# Side-chain replacements in a nanobody against a Microviridae protein

The target is a nonstructural protein from an unclassified member of the Microviridae, possibly just one domain of it. Its binding site spans strands, helices and loops, and mixes nonpolar, polar and charged side chains.

Target sequence: MKIFTVHDSKAEAYLPPFYMKTKGEALRAFETTVKDTNSQFNKYPHDYTLVELGNFDENSAAIVTHQAPLILANASEYIH

Starting nanobody (VHH): QVQLQESGGGLVQAGGSLRLSCAGSGRTSHLYLMAWFRQAPGKEREFVSSIMFFPETTVYRDSVKGRFTIARDNAANAVYLQMNSLKPEDTAVYYCAAKVTGRKDYYWGQGTQVTVSS

A model of the two together, with the target as the first chain:
């Protein structure tokens, strides 16, 4: 599984990490939340960036991180 | 900085239902989780349920699974707790709690009394 999080630039911190099998799933979930007018990602889109942290091996429980967080999308990319 | 206001507590007979609501105000832009805790007299405060805002995930204390439902209402920084099939053991002060990105501790509401009579 891949490991993701969201950077909150105003808090200068990351949300709790989460797991999905593919980056496409994470991007779809992120876009859906950004387009929800009740979400914080919609209200403050420049503040939130989806990143990929690494991989979790379901068989060994090994966690292998990327050398640095891989930027996937900023929430403002989905707002007109 | 974040203020939480609970409502919906009261007295109900066993087997009945109540719906608790919690609204957040103030600096709510960094909320990522809201939760319900409860505390009965002479006991420690215990976790009841939580909802993570992204990705949306709910967690329940085992003793309330299938009876209680946490959900966000249409306002992004508010949640409710639907409590069905209430038991006298559910009698407690119920506290709304929230987490913001970059802070370790919960923000807490003042609590609302729920009393389940037999």
């Amino acid at each position: 599984m891949k490991i993701f999080t969201v950077h909150d630039s105003k808090a200068e911190a990351y949300l709790p990490p989460f797991y999905m099998k593919t980056k496409g799933e994470a991007l779809r979930a992120f876009e859906t939340t950004v387009k929800d007018t009740n979400s914080q990602f919609n209200k403050y889109p420049h503040d939130y960036t989806l990143v990929e942290l690494g991989n979790f091996d379901e068989n060994s429980a090994a966690i292998v991180t990327h050398q640095a967080p891989l930027i996937l999308a900023n929430a403002s990319e989905y707002i007109h | 900085q974040v203020q939480l206001q609970e409502s919906g507590g009261g007295l109900v007979q066993a087997g009945g239902s109540l719906r608790l609501s919690c609204a957040g105000s103030g600096r709510t832009s960094h909320l990522y989780l809201m939760a319900w805790f409860r505390q009965a007299p002479g006991k420690e405060r215990e976790f009841v349920s939580s909802i993570m805002f992204f990705p949306e995930t709910t967690v329940y204390r085992d003793s309330v699974k299938g009876r209680f439902t946490i959900a966000r209402d249409n306002a992004a920084n508010a949640v409710y707790l639907q409590m069905n099939s209430l038991k006298p053991e559910d009698t407690a002060v119920y506290y709304c709690a929230a987490k913001v990105t970059g802070r370790k501790d919960y923000y807490w509401g003042q609590g609302t009394q729920v009393t389940v009579s037999s």

All structures and binding effects here come from computation rather than measurement. Numbering is sequential along each chain and follows no antibody scheme. Each candidate replaces nanobody residues in the working design, the best so far, and is compared with it.

## S29→Q and T101→V

In CDR1, S29 rests against target Y44 and forms a backbone hydrogen bond with target Y48. In CDR3, T101 touches target A11, A13 and L15. The paired change is predicted to help binding, and this candidate becomes the working design.

Q29 keeps serine's contacts and adds a hydrogen bond to target D47, while V101 touches what threonine did. Glutamine's longer reach may explain the gain, though neither replacement is tested alone.

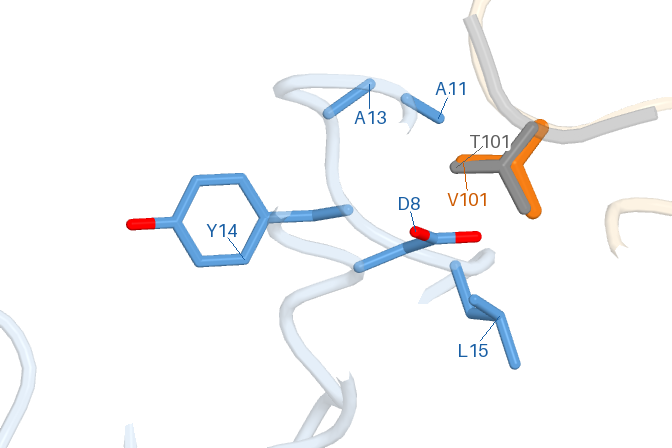
T101→V beside target A11, A13 and L15, with the old side chain gray, the new one orange and target residues blue. Dashes in these pictures mark polar contacts in a single prediction; a bond that most other predictions lack is treated as absent in the text.

## F54→Y and V101→L

F54, in CDR2, nestles among target V6, F18, A29, F30, T33 and F41, while V101 meets target A11, A13 and L15. Predicted affinity falls far below that of the working design.

The candidate cannot be placed reliably on the target. Tyrosine's hydroxyl may be costly to bury in this largely nonpolar pocket, but leucine could also contribute.

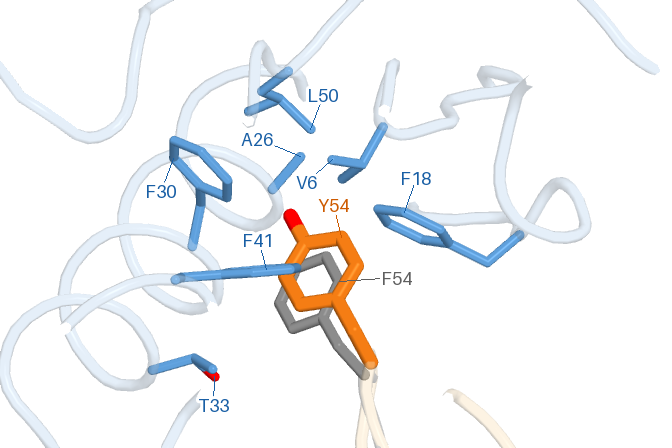
F54→Y laid onto the earlier design's pose, near target V6, F18, F30 and F41.

## Y32→G and F54→Y

Y32, in CDR1, lies against target P16, and F54 occupies its pocket. Looking at this pair, the predicted binding verdict is strongly unfavorable.

No dependable binding geometry emerges. Tyrosine at 54 is shared with the previous candidate, making it a suspect, although glycine also removes a ring and may loosen CDR1.

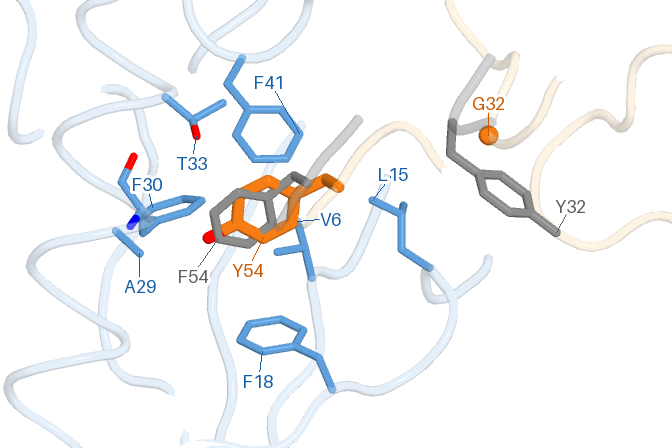
Y32→G and F54→Y with target L15, F18, F30 and F41.

## F54→D

Only F54 changes, giving up the ring that meets target V6, F18, F30 and F41. The change is predicted to hurt binding severely.

The modelled placement is uncertain. Aspartate is short and charged, so it would probably leave a cavity while shedding water with little compensation.

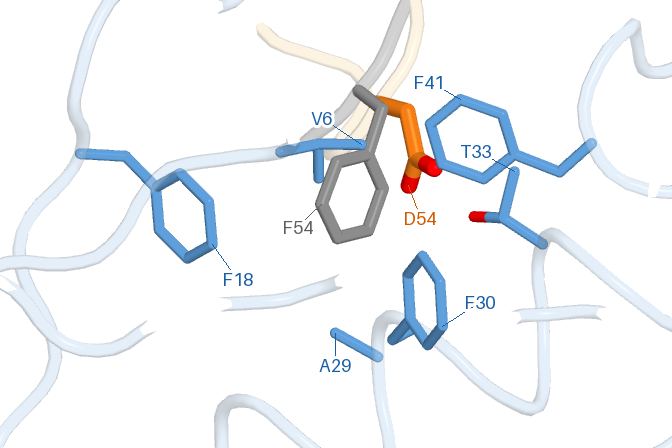
F54→D laid onto the earlier design's pose, among target V6, F18, F30 and F41.

## Y32→L and V101→L

Y32 contacts target P16, and V101 contacts target A11, A13 and L15. Expected affinity declines from the working design.

L32 touches target L15 as well as P16, and L101 additionally reaches target D8 and Y14. However, nanobody Q29 loses its hydrogen bond to target D47. That loss may outweigh the added packing, a reminder that broader contact need not mean a better fit.

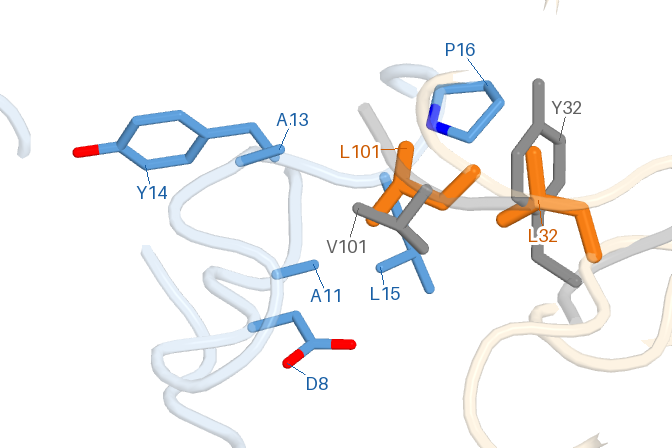
Y32→L and V101→L beside target D8, A13, Y14, L15 and P16.

## T28→H and M52→Y

T28, in CDR1, only grazes target Q40, while M52, in CDR2, leans on target P16. For these replacements, the computed binding verdict is unfavorable.

H28 brushes target Y44, Y52 still meets P16, and nanobody H30 gains a hydrogen bond to target Y48. Meanwhile Q29 loses its hold on target Y44, D47 and Y48. A shift in CDR1 is a plausible cause, and either replacement might prompt it.

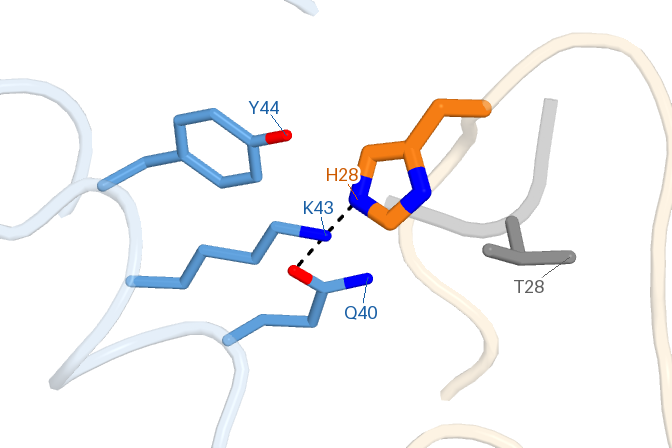
T28→H near target Q40, K43 and Y44.

## H30→F and P55→M

H30, in CDR1, hydrogen-bonds to target D8 and touches target K10 and A11. P55, in CDR2, sits against target F18. Together, the changes are predicted to weaken binding greatly.

The model finds no trustworthy arrangement. Phenylalanine's ring cannot supply the hydrogen bond to D8, and losing proline may relax the loop carrying F54.

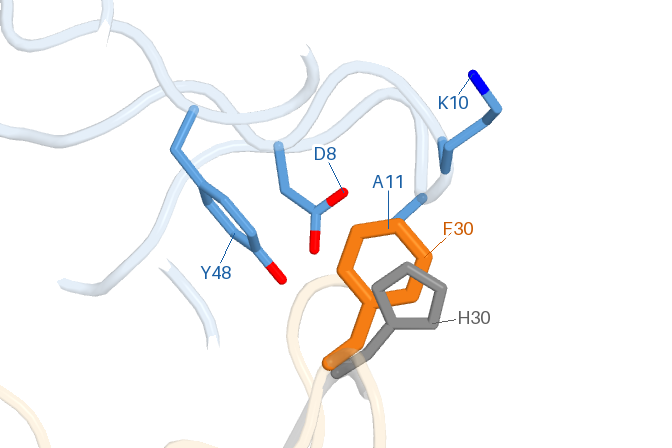
H30→F laid onto the earlier design's pose, near target D8, K10 and A11.

## F54→E

This replacement removes the F54 ring from between the target's strand and helix residues. Modelled affinity drops steeply from the working design.

The nanobody's position is left in doubt. Glutamate reaches farther than aspartate, but extra length presumably does nothing to offset a charge among nonpolar neighbors.

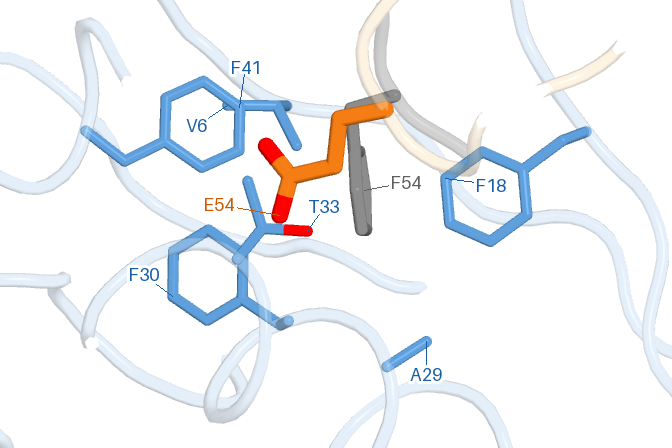
F54→E laid onto the earlier design's pose, among target V6, F18, F30 and F41.

## F54→V

Valine takes the place of F54, whose contacts extend from target V6 and F18 to T33 and F41. Here the predicted binding verdict is heavily unfavorable.

No convincing complex results. Being nonpolar is apparently not enough, since valine is probably too small to span the pocket.

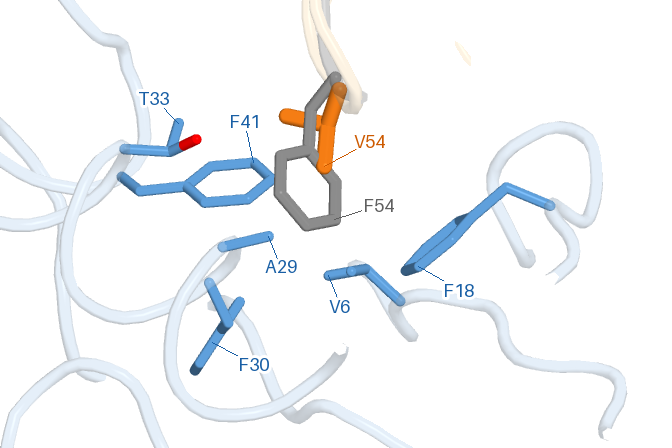
F54→V among target V6, F18, T33 and F41.

## H30→F and Y32→H

H30 bonds to target D8 alongside K10 and A11, and Y32 rests on target P16. The combined change is expected to hurt binding badly.

F30 touches D8, K10 and A11 without a hydrogen bond, and H32 retains P16. Nanobody Q29 also loses target Y44, D47 and Y48. Both candidates carrying F30 fare poorly, which suggests that the polar link to D8 matters, although each includes another replacement.

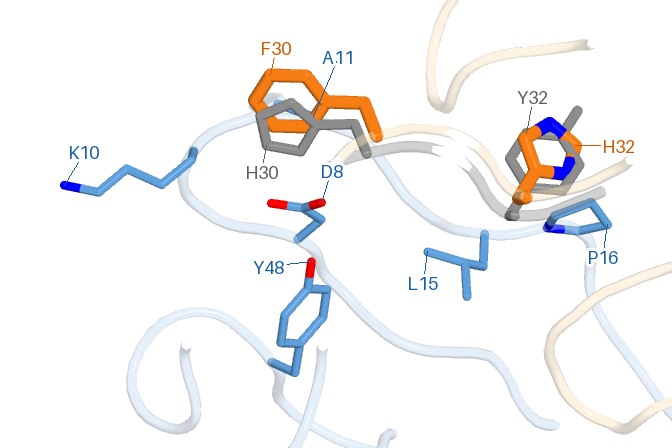
H30→F and Y32→H near target D8, K10, A11 and P16.

## M52→R

M52 makes a nonpolar contact with target P16. Predicted affinity improves on the working design, and R52 is carried forward.

Arginine preserves that contact and adds a hydrogen bond to the P16 backbone. As the only replacement, it earns the credit. Its long stem probably stands in for methionine while its tip donates to the proline carbonyl.

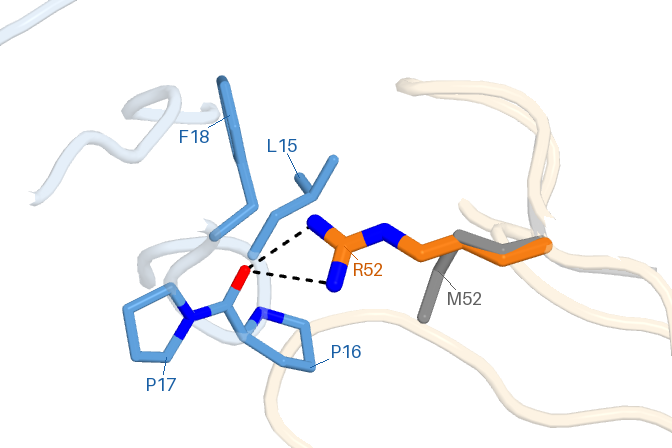
M52→R beside target L15, P16, P17 and F18.

## Q29→R and P55→R

In the current model, Q29 holds the target only through its backbone hydrogen bond to Y48, and P55 touches target F18. Looking at the two arginines, the computed binding verdict is strongly unfavorable.

The candidate lacks a credible docked position. A flexible, charged residue at 55 may disturb the loop beside F54, but its effect cannot be separated from that of R29.

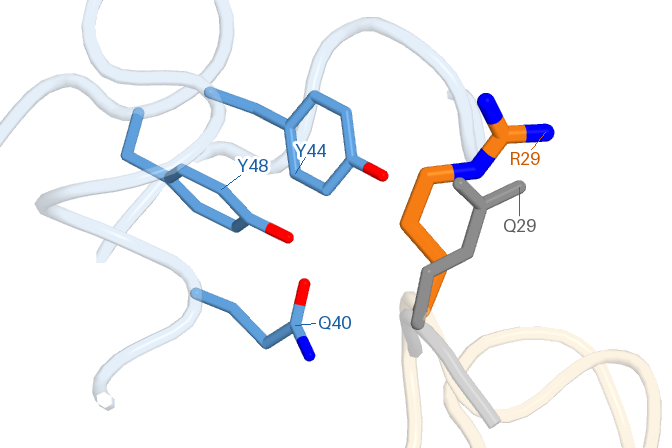
Q29→R laid onto the earlier design's pose, near target Q40, Y44 and Y48.

## F54→H

Histidine replaces F54 in the pocket lined by target F18, F30 and F41. The change is predicted to damage binding severely.

The complex cannot be modelled with confidence. Histidine is aromatic, but its smaller, more polar ring likely fills this space poorly and is harder to bury.

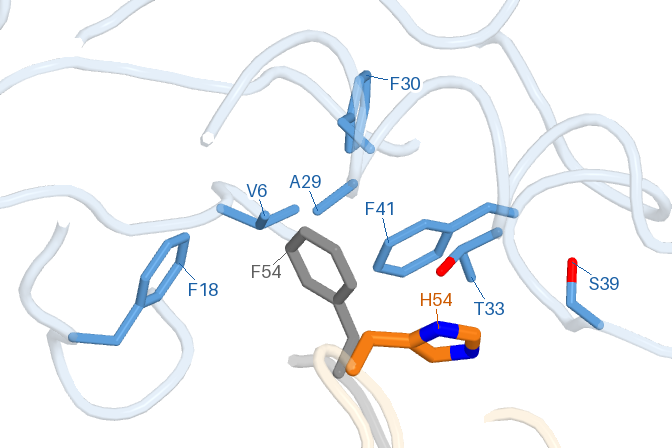
F54→H laid onto the earlier design's pose, among target F18, F30, T33 and F41.

## R52→E and V101→L

R52 touches target P16 and bonds to its backbone, while V101 meets target A11, A13 and L15. Expected affinity shows a large decline from the working design.

E52 scarcely reaches P16, and L101 again extends to target D8 and Y14. A carboxylate cannot donate to a backbone carbonyl, which may explain part of the loss. Leucine may share the blame, as every candidate containing L101 has fallen behind.

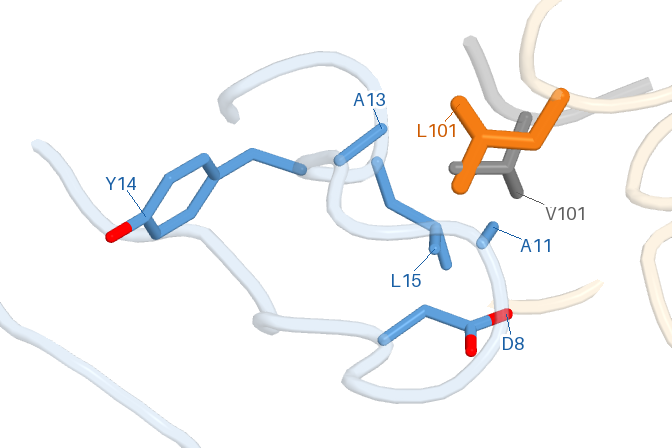
V101→L beside target D8, A11, A13, Y14 and L15.

## H30→S and V101→T

H30 bonds to target D8 and touches target K10 and A11. V101, which reverts to its starting residue, contacts target A11, A13 and L15. The predicted binding verdict is favorable, and both replacements enter the working design.

S30 keeps the D8 hydrogen bond without histidine's other contacts, and T101 adds target D8 and Y14. Nanobody T28 gains a backbone hydrogen bond to target Q40, and Q29 now meets target K10. The smaller serine may let CDR1 settle closer, though the credit belongs to the pair.

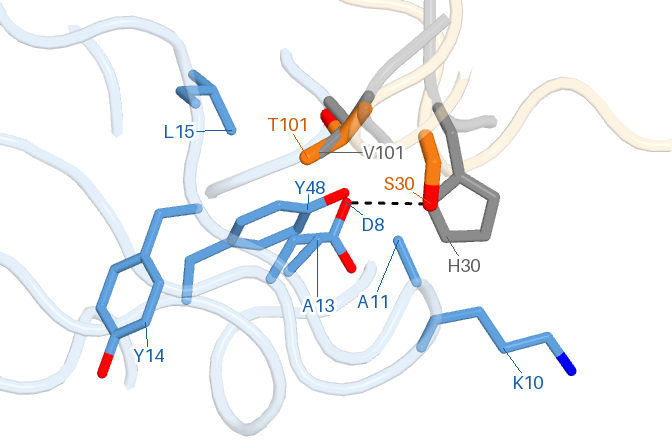
H30→S and V101→T near target D8, K10, A11, Y14 and L15.

## Y32→R and F54→W

Y32 now lies against both target L15 and P16, and F54 fills its usual pocket. This change is predicted to hurt binding sharply.

W54 keeps phenylalanine's neighbors and adds a hydrogen bond to target T33, while R32 retains only P16. Framework N74 loses its backbone hydrogen bond to target N38, and T101 loses target D8. The larger ring may nudge the nanobody out of position, but arginine could also be responsible.

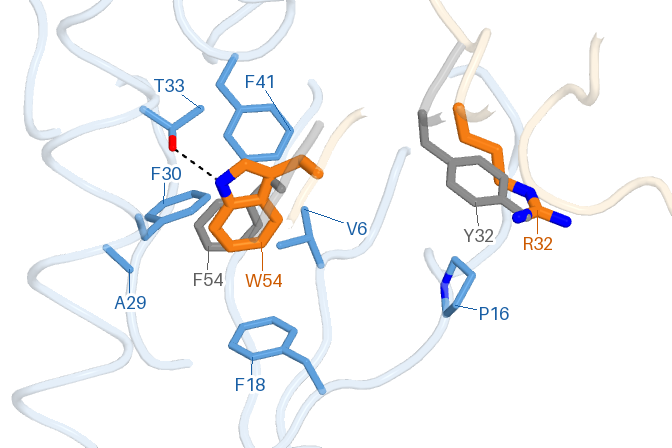
Y32→R and F54→W with target P16, F18, F30, T33 and F41.

## Q29→S and R52→Q

Q29 currently touches target K10 and Y44 and hydrogen-bonds to target D47 and, through its backbone, Y48. R52 holds target P16. Modelled affinity declines from the working design.

S29 keeps Y44 and Y48 but gives up K10 and D47, and Q52 makes only glancing contact with P16. Both shorter side chains lose a hydrogen bond, which probably accounts for the decline.

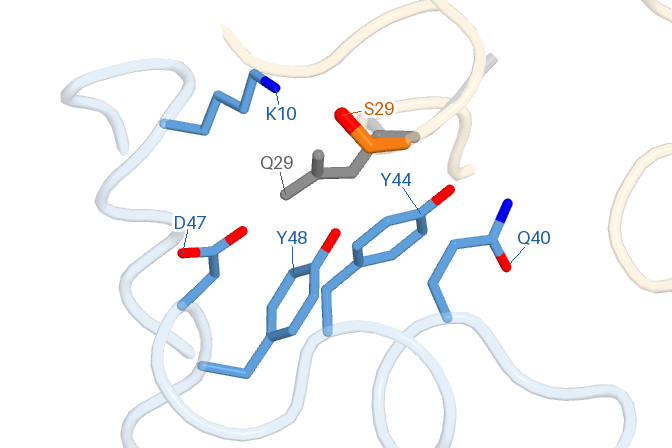
Q29→S near target K10, Y44, D47 and Y48.

## The resulting design

The best design overall carries S29→Q, H30→S and M52→R, with T101 restored. Its interface is modelled with confidence, and it is predicted to bind far better than the starting nanobody.

Final sequence: QVQLQESGGGLVQAGGSLRLSCAGSGRTQSLYLMAWFRQAPGKEREFVSSIRFFPETTVYRDSVKGRFTIARDNAANAVYLQMNSLKPEDTAVYYCAAKVTGRKDYYWGQGTQVTVSS

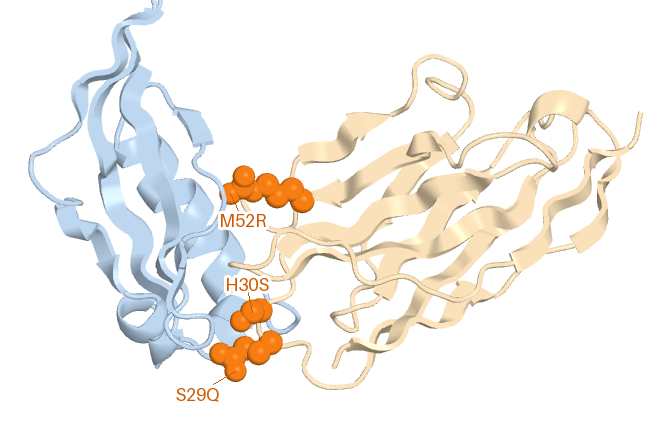
The whole final complex, with the target pale blue, the nanobody pale orange and side chains that differ from the start as orange spheres.

## What this target wants from a binder

Above all, the predictions favor phenylalanine at nanobody position 54, filling the pocket of target V6, F18, A29, F30, T33 and F41. Charged, smaller or more polar replacements fare very poorly there, as do tyrosine and tryptophan, though those two appear only in pairs.

Around this anchor, the models favor hydrogen-bond donors of suitable reach: nanobody Q29 for target D47, the small S30 for target D8, and the long R52 for the target P16 backbone. Only arginine's benefit is isolated. Nanobody Y32 covers target L15 and P16, P55 meets target F18, and the compact T101 lies along target A11 to L15. Hydrogen bonds from nanobody T28 and N77 to target Q40, and from N74 to target N38, complete the interface.

On the weaker evidence of paired replacements, the predictions discourage phenylalanine at 30, an acid at 52, leucine at 101, and giving up Y32 or P55. They also argue against gaining local contacts at the cost of hydrogen bonds elsewhere.